# Reshaping a nanobody against a clostridial DUF4364 protein

The target is a DUF4364 domain-containing protein from Clostridia. Its site is mostly helical, with hydrophobic side chains flanked by charged ones.

Target sequence: MEFDAFDEGIELGGLRNRDEIRLLICYILRAVDAPISKQNLNDSMLQDGLANYFEINQAISELLKNGTIDMDIDENGEELLTATEKGKEIADILETSLPKTVREKAVNSAIKLMTLAKTMRENKIETVSAPGGGYYVTFSLMNGDEALMKLTIFVADSMQLEAVKKNFLNDPVKLYSSIITALTI

Starting nanobody: QVQLVESGGGSVQAGGSLRLSCAASGVTLSDYNMGWFRQAPGKQREFVAAIIAVDGDTYYADSVKGRFTITRDNAKNTMYLQMDSLKPEDTAVYYCNANRRGRNGYLTNYWGQGTQVTVSS

Co-folded model of the target and the binder:
């Protein structure tokens, strides 16, 4: 599946206009209005058929270079994107220039990204490198300021680390419910 | 009350030039993102050019880069679009737009009534 992924999302009749792809990224980041990971932005835009992987990452690079978006690295090494003030104003003036169907797909992406960002704020993941390799990962499911659950597990490598983080954030309440059920039966 | 009034539209042969004006009253242009949009018959409104309020940078659709130039005269509270090397595909009603997002998060948009540009072969 190596190079076929780069062709997915390309509309018949040619490649999506580069201006449109940059605008889509600004629009999504404006709508989310919170730091989101570069990978989650890619995955959401690919899933909704807005652009292919090459187009998205080229656009991200151009937007970073011209100061339209910013990137920070969190405590876990994740690249997090936000719109700058310039990027927000570009999104505001160009809001109606996107076709309705493209705007609806972008709103879908933004809703998914906002939900994920809220989950990351409310459910903490802390990672510590283990002596001799691997990681200890602590998941905290919060109810307000109090933890309903803190779970620490060992994972052997960075691939396992990313998988467990992704699955926890996808539905942390389901994980909690599964554990409670297993321990009380 | 806010008004945006476009002028300068008309008919021209391919390769010709036109200059559109957007005179604003009731707002100070430098406080707003300003832009030109166009709509051809049977098509959705599309972006042409913009001046961004925060830094005054200009932005162009790929289809008009190198041919169109957006400028602003703050003393006259007027925005301009210089259109050179016009093509039949540029035929449309051209609208000026001003927008700003307030502290309450609400996006305010003002639109002019539009001016027709017709480019014949």
């Amino acid at each position: 599946m190596e190079f076929d992924a780069f062709d997915e999302g390309i509309e018949l009749g040619g490649l999506r206009n580069r201006d449109e792809i940059r605008l889509l990224i600004c629009y999504i980041l404006r709508a989310v209005d919170a730091p989101i990971s570069k990978q989650n932005l890619n995955d959401s835009m690919l899933q909704d058929g807005l652009a292919n992987y090459f187009e998205i990452n080229q656009a991200i690079s151009e937007l970073l270079k011209n100061g339209t978006i910013d990137m920070d690295i969190d405590e876990n090494g994740e690249e997090l994107l936000t719109a700058t003030e310039k990027g927000k104003e570009i999104a505001d003036i160009l809001e109606t220039s996107l076709p309705k169907t493209v705007r609806e797909k972008a709103v879908n992406s933004a809703i998914k990204l906002m939900t994920l960002a809220k989950t990351m704020r409310e459910n903490k993941i802390e990672t510590v490198s283990a002596p001799g390799g691997g990681y200890y990962v602590t998941f905290s499911l919060m109810n307000g300021d109090e933890a309903l659950m803190k779970l620490t597990i060992f994972v052997a490598d960075s691939m396992q680390l990313e998988a467990v983080k992704k699955n926890f954030l996808n539905d942390p309440v389901k994980l909690y419910s599964s554990i409670i059920t297993a321990l009380t039966i | 009350q806010v008004q945006l009034v476009e002028s300068g539209g008309g008919s021209v042969q391919a390769g010709g030039s036109l200059r559109l004006s957007c005179a604003a009253s009731g707002v100070t242009l430098s406080d707003y993102n300003m832009g030109w949009f166009r709509q051809a018959p049977g098509k959705q409104r599309e972006f042409v050019a913009a001046i961004i309020a925060v830094d005054g940078d200009t932005y162009y659709a790929d289809s008009v880069k190198g041919r169109f130039t957006i400028t602003r005269d703050n003393a006259k509270n007027t925005m301009y679009l210089q259109m050179d090397s016009l093509k039949p595909e540029d035929t449309a009603v051209y609208y000026c737009n001003a927008n700003r997002r307030g502290r309450n998060g609400y996006l305010t948009n003002y639109w002019g009534q539009g001016t027709q540009v017709t480019v014949s072969s």

All structures and outcomes are computed rather than measured, with each effect judged by comparing modelled interfaces. Numbering runs sequentially along each chain, not by an antibody scheme. Each round makes replacements in the parent sequence, the best binder design so far.

## Round 1: A50V/D55S

In the binder's CDR2, Ala50 rests on target Ile93 and Asp55 on target Lys86. What do valine and serine do there?

Prediction: The variant is far less likely to bind, by the model, and is dropped. No reliable pose emerges, so contacts cannot show which replacement is responsible.

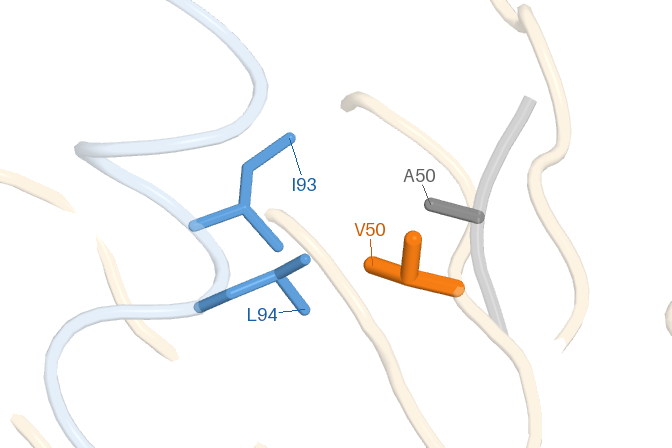
A50V, with the old side chain gray, the new one orange, and target Ile93 and Leu94 blue. Only one of the repeated predictions is pictured each time, with dashes for its possible hydrogen bonds; some don't hold up in repeat predictions, and the text doesn't count them.

## Round 2: D57F/L107K

Binder Asp57 forms a salt bridge with target Lys86, while CDR3's Leu107 lies against target Asp92 and Glu95. How do phenylalanine and lysine compare?

Prediction: The pair is predicted to be harmful, so the parent stays. The binder's placement becomes uncertain, perhaps partly because phenylalanine cannot keep the salt bridge.

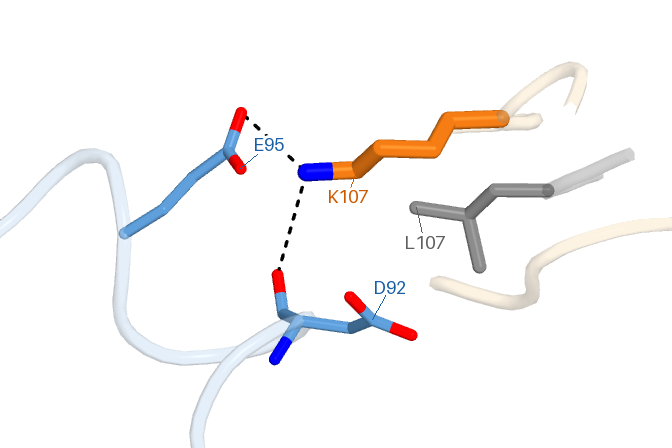
L107K beside target Asp92 and Glu95.

## Round 3: M34I/Y106R

Binder Met34 only grazes target Ile93, and binder Tyr106 has no lasting contact. What follows from isoleucine and arginine?

Prediction: The replacements are predicted to be harmless, but bring no gain and are not kept. Ile34 still grazes the target and Arg106 finds no steady partner, consistent with peripheral roles.

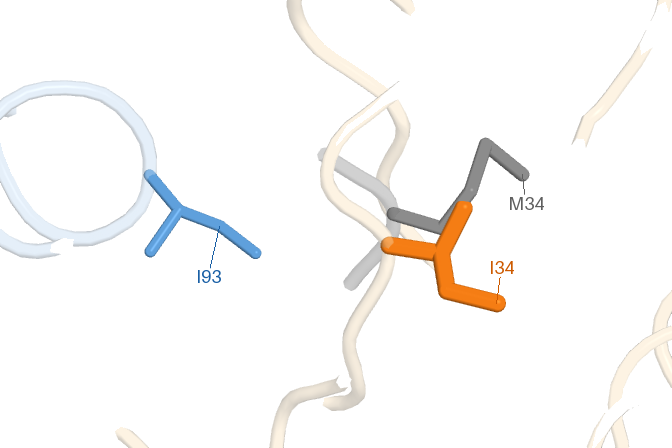
M34I near target Ile93.

## Round 4: N33H/Y59D

CDR1's Asn33 sits against target Ile93, and CDR2's Tyr59 against target Ile90. What if they become histidine and aspartate?

Prediction: The modelled interface deteriorates sharply, and the parent stands. There is no dependable pose, but trading an aromatic ring for a charge beside a hydrophobic residue is plausibly costly.

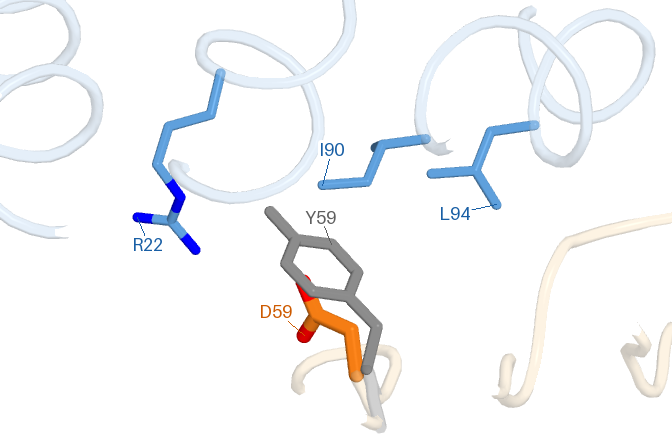
Y59D laid onto the parent's pose, with target Arg22, Ile90 and Leu94.

## Round 5: N33Y/G35W

Binder Asn33 contacts target Ile93, which binder Gly35 just brushes. How do two aromatic residues fare here?

Prediction: This is a much poorer predicted binder and is discarded. It has no convincing placement, possibly because the rings crowd the target helix.

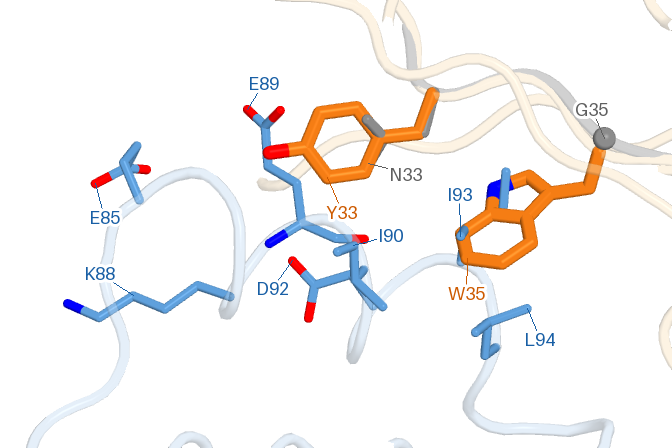
N33Y/G35W laid onto the parent's pose, with target residues including Glu89, Asp92 and Ile93.

## Round 6: N33R/A50V

Binder Asn33 and Ala50 both touch target Ile93. What happens with arginine and valine?

Prediction: Binding is less likely, by the model, and the parent remains. The pose is unresolved. Every larger residue tried at position 33 accompanies a setback, hinting at limited room, though none is tested alone.

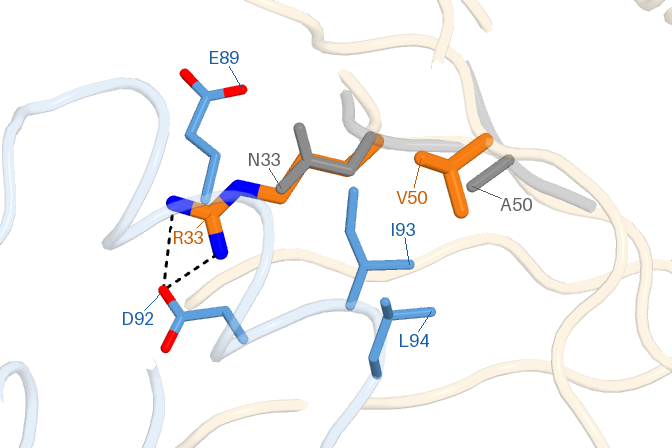
N33R/A50V with target Glu89, Asp92, Ile93 and Leu94.

## Round 7: A50I/A53R

Binder Ala50 meets target Ile93, while binder Ala53 scarcely reaches target Glu89. What do isoleucine and arginine change?

Prediction: The modelled interface improves, and this becomes the parent sequence. Ile50 spans target Ile90, Ile93 and Leu94, and Arg53 forms a salt bridge with target Glu89. Framework Phe37 joins the hydrophobic packing, although binder Val54 loses a backbone hydrogen bond. Both fuller burial and charge pairing may contribute.

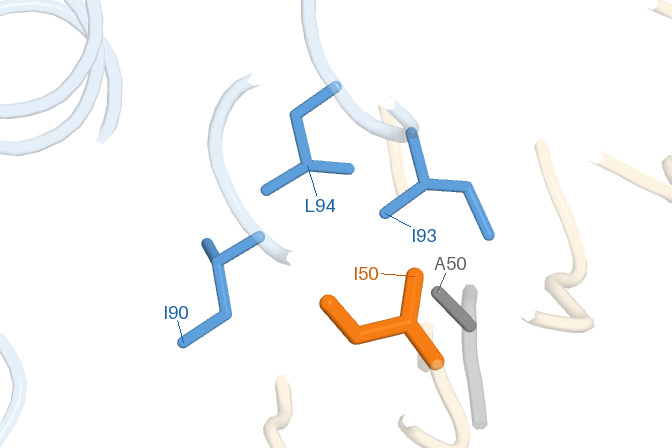
A50I with target Ile90, Ile93 and Leu94.

## Round 8: D57M/Y59N

Binder Asp57 pairs with target Lys86, and binder Tyr59 covers target Ile90. How do methionine and asparagine serve?

Prediction: They give a poorer predicted binder and are set aside. Met57 only skims target Lys86, and Asn59 target Asn66. Losing both a salt bridge and aromatic packing probably explains the decline.

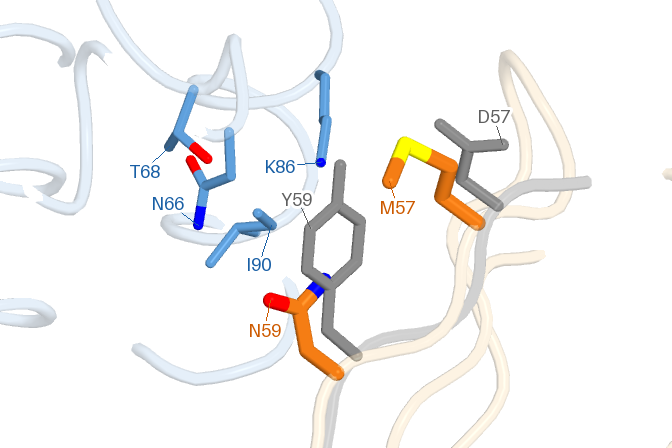
D57M/Y59N with target Asn66, Thr68, Lys86 and Ile90.

## Round 9: M34V/G35P

Binder Met34 and Gly35 make only glancing contact with target Ile93. What comes of valine and proline?

Prediction: The pair is predicted to be very harmful and is dropped. No trustworthy pose results. Proline may distort the strand supporting this face of the nanobody.

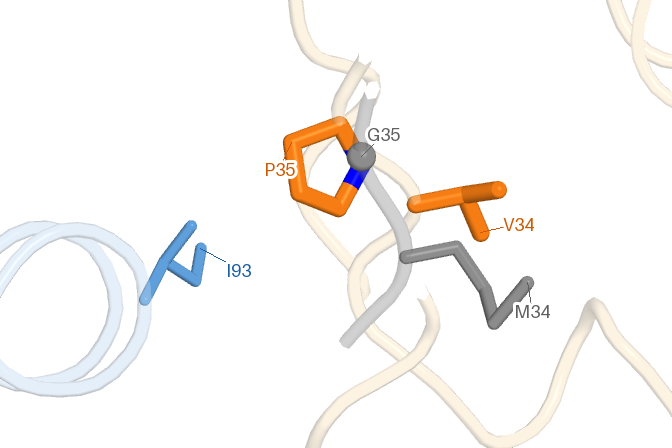
M34V/G35P near target Ile93.

## Round 10: Y59R/R101K

Binder Tyr59 leans on target Ile90. CDR3's Arg101 forms salt bridges with target Asp92 and Glu95, near the like-charged target Arg30. What if they become arginine and lysine, respectively?

Prediction: The modelled interface deteriorates, so the parent stays. Arg59 hydrogen-bonds to target Asn66 and Thr68 but approaches the positive Lys86. Lys101 loses both bridges while remaining near target Arg30. Poorer charge matching likely outweighs the new bonds.

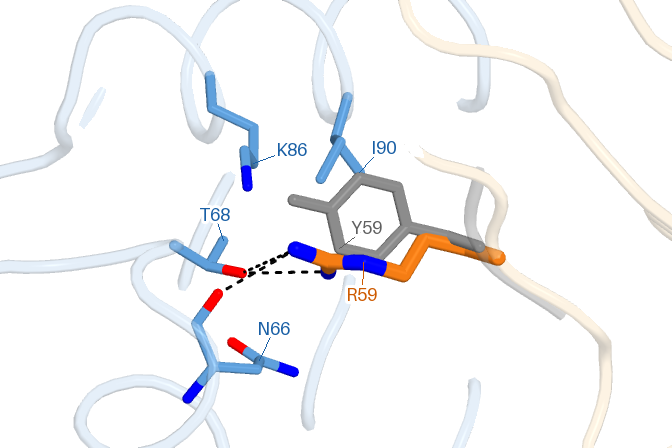
Y59R with target Asn66, Thr68, Lys86 and Ile90.

## Round 11: G35I/I50V

Binder Gly35 brushes target Ile93, while binder Ile50 covers target Ile90, Ile93 and Leu94. What does enlarging the first and trimming the second do?

Prediction: The variant is less likely to bind, by the model, and is not kept. Both new residues touch target Ile93, but the pose moves and binder Phe37 loses its packing. Bulk at 35 apparently cannot replace reach at 50.

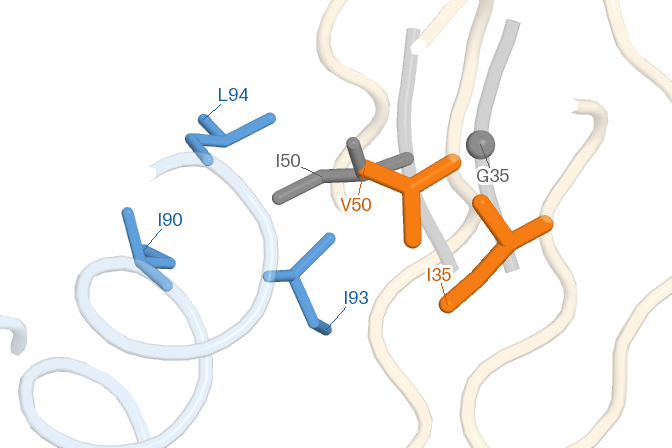
G35I/I50V with target Ile90, Ile93 and Leu94.

## Round 12: N33T/N99Q

Binder Asn33 lies against target Glu89 and Ile93. CDR3's Asn99 also touches Ile93 and hydrogen-bonds to the backbone of target Asp92. How do threonine and glutamine fare?

Prediction: This is a better predicted binder and the new parent. Thr33 hydrogen-bonds to target Glu89, while Gln99 loses the backbone bond, and both still touch target Ile93. Binder Val54 regains its backbone bond, though Ile50 leaves target Ile90. Compact, polar threonine may suit the edge of the hydrophobic patch, but its effect is not isolated.

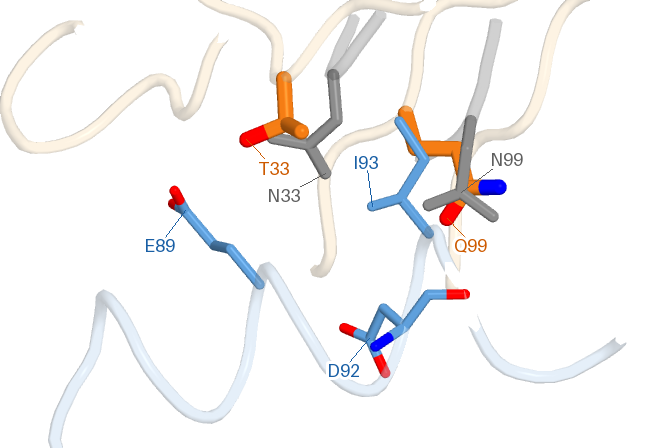
N33T/N99Q with target Glu89, Asp92 and Ile93.

## Round 13: Y106K/T108I

Neither Tyr106 nor Thr108 in CDR3 touches the target consistently. Do lysine and isoleucine make a difference?

Prediction: They are predicted to be harmful and are dropped. Neither gains a steady partner, so contacts leave this unexplained.

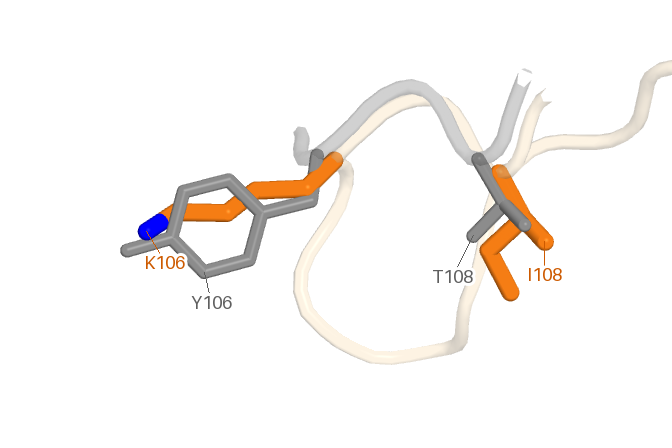
Y106K/T108I, with no target residue close enough to draw.

## Round 14: D55H/R100L

Binder Asp55 now forms a salt bridge with target Lys86, whereas binder Arg100 has no regular target contact. What do histidine and leucine bring?

Prediction: Binding becomes far less likely, by the model, and the parent stands. Without a reliable pose, loss of the bridge cannot be separated from a possible change in CDR3's shape.

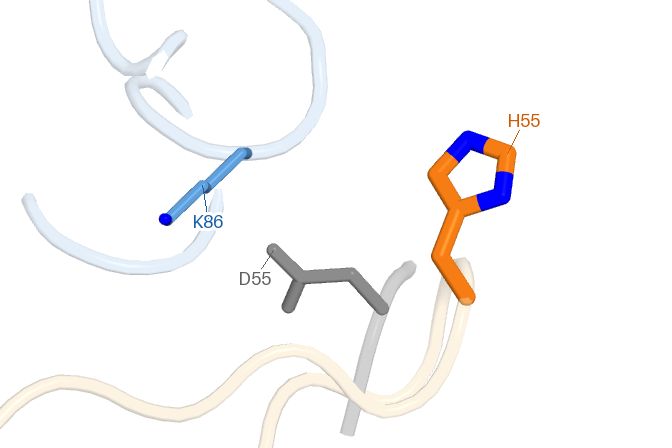
D55H beside target Lys86.

## Round 15: G35L/I50P

Binder Gly35 hardly reaches target Ile93, and binder Ile50 rests on target Ile93 and Leu94. What happens with leucine and proline?

Prediction: The result is a poorer predicted binder, also discarded. Both residues meet target Ile93, but the nanobody shifts and its Thr33 loses its contacts. Bulk at 35 or proline's constrained backbone may displace it.

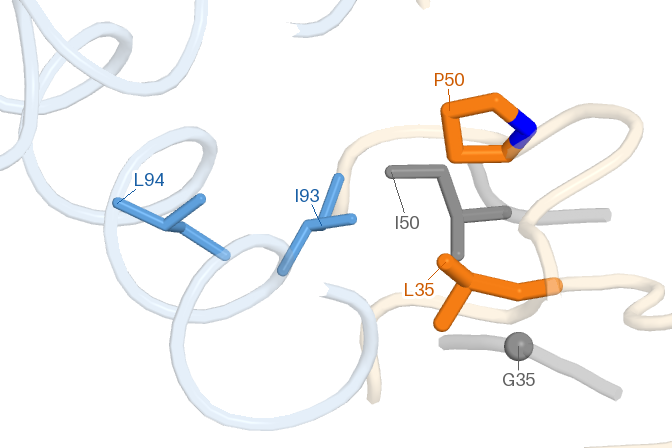
G35L/I50P with target Ile93 and Leu94.

## Round 16: D55H/Q99N

Binder Asp55 pairs with target Lys86, and binder Gln99 touches target Ile93. How does histidine fare alongside a return to asparagine?

Prediction: The modelled interface improves, making this the parent sequence. His55 has no steady contact, and Asn99 stays on target Ile93. In a shifted pose, binder Phe37 reaches target Leu94, binder Phe47 meets target Asp19, and binder Thr58 gains a backbone hydrogen bond with target Lys86. These gains may offset the salt bridges lost at binder positions 55, 57 and 65. The result also points to R100L as the likelier problem in round 14.

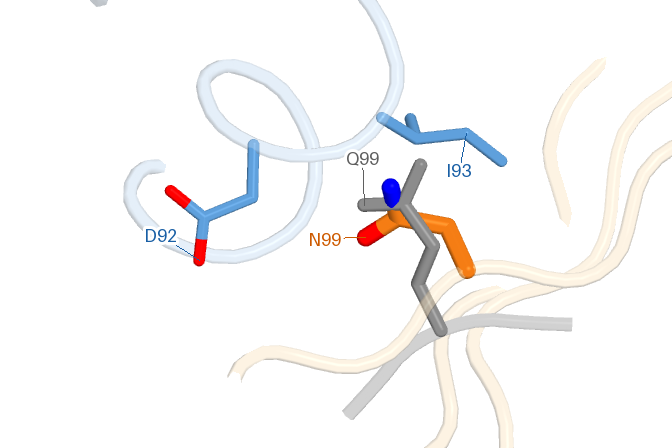
Q99N with target Asp92 and Ile93.

## Round 17: T33N/I50A

Binder Thr33 hydrogen-bonds to target Glu89, and binder Ile50 covers target Ile93 and Leu94. What does restoring the starting residues do?

Prediction: The reversal is predicted to be very harmful and is rejected. Asn33 keeps the hydrogen bond, but Ala50 misses target Leu94 and the pose changes. Reduced hydrophobic packing seems the likelier cause.

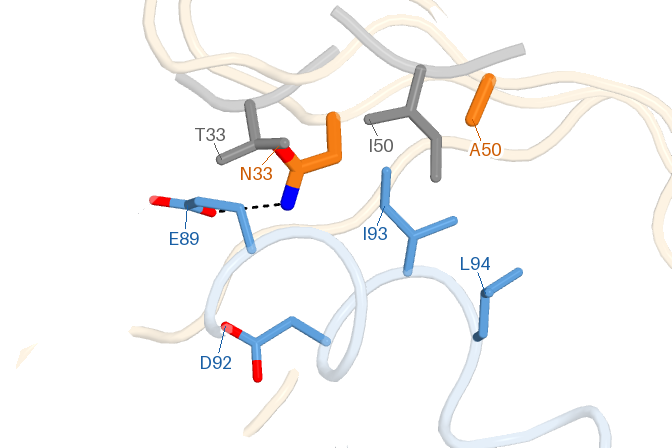
T33N/I50A with target Glu89, Asp92, Ile93 and Leu94.

## The resulting design: N33T/A50I/A53R/D55H

The best design comes from round 16 and is a far better predicted binder than the start, with a confidently modelled interface.

Final sequence: QVQLVESGGGSVQAGGSLRLSCAASGVTLSDYTMGWFRQAPGKQREFVAIIIRVHGDTYYADSVKGRFTITRDNAKNTMYLQMDSLKPEDTAVYYCNANRRGRNGYLTNYWGQGTQVTVSS

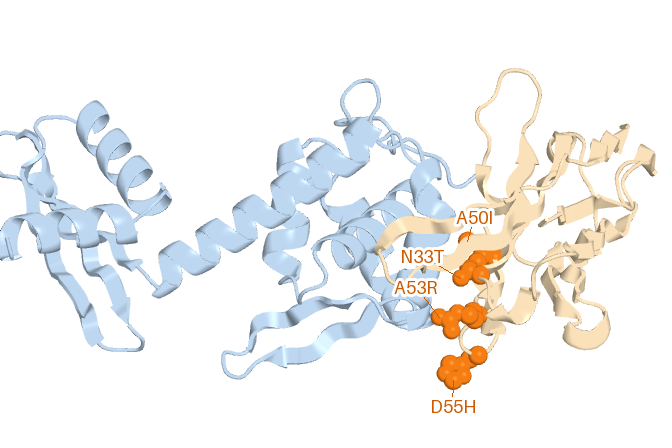
The final complex, with the target pale blue, the binder pale orange and side chains that differ from the start as orange spheres.

## What does this target want from a binder?

The predictions favor hydrophobic cover for target Ile90, Ile93 and Leu94, supplied by binder Ile50 and the aromatic Phe37, Phe47 and Tyr59, with compact polar Thr33 and Asn99 alongside.

Around that core, they favor complementary charges: binder Arg53 for target Glu89, binder Arg101 for target Asp92 and Glu95, and binder Asp62 for target Arg18 and Arg22. Binder Asp57 and Leu107 add packing at the edges.

Because replacements come in pairs, individual cautions are tentative. The predictions disfavor large residues at binder position 33, replacing Gly35, shortening Ile50, losing the ring of Tyr59 and swapping Arg101 for lysine. Even CDR3 positions without steady target contacts may not be free to change.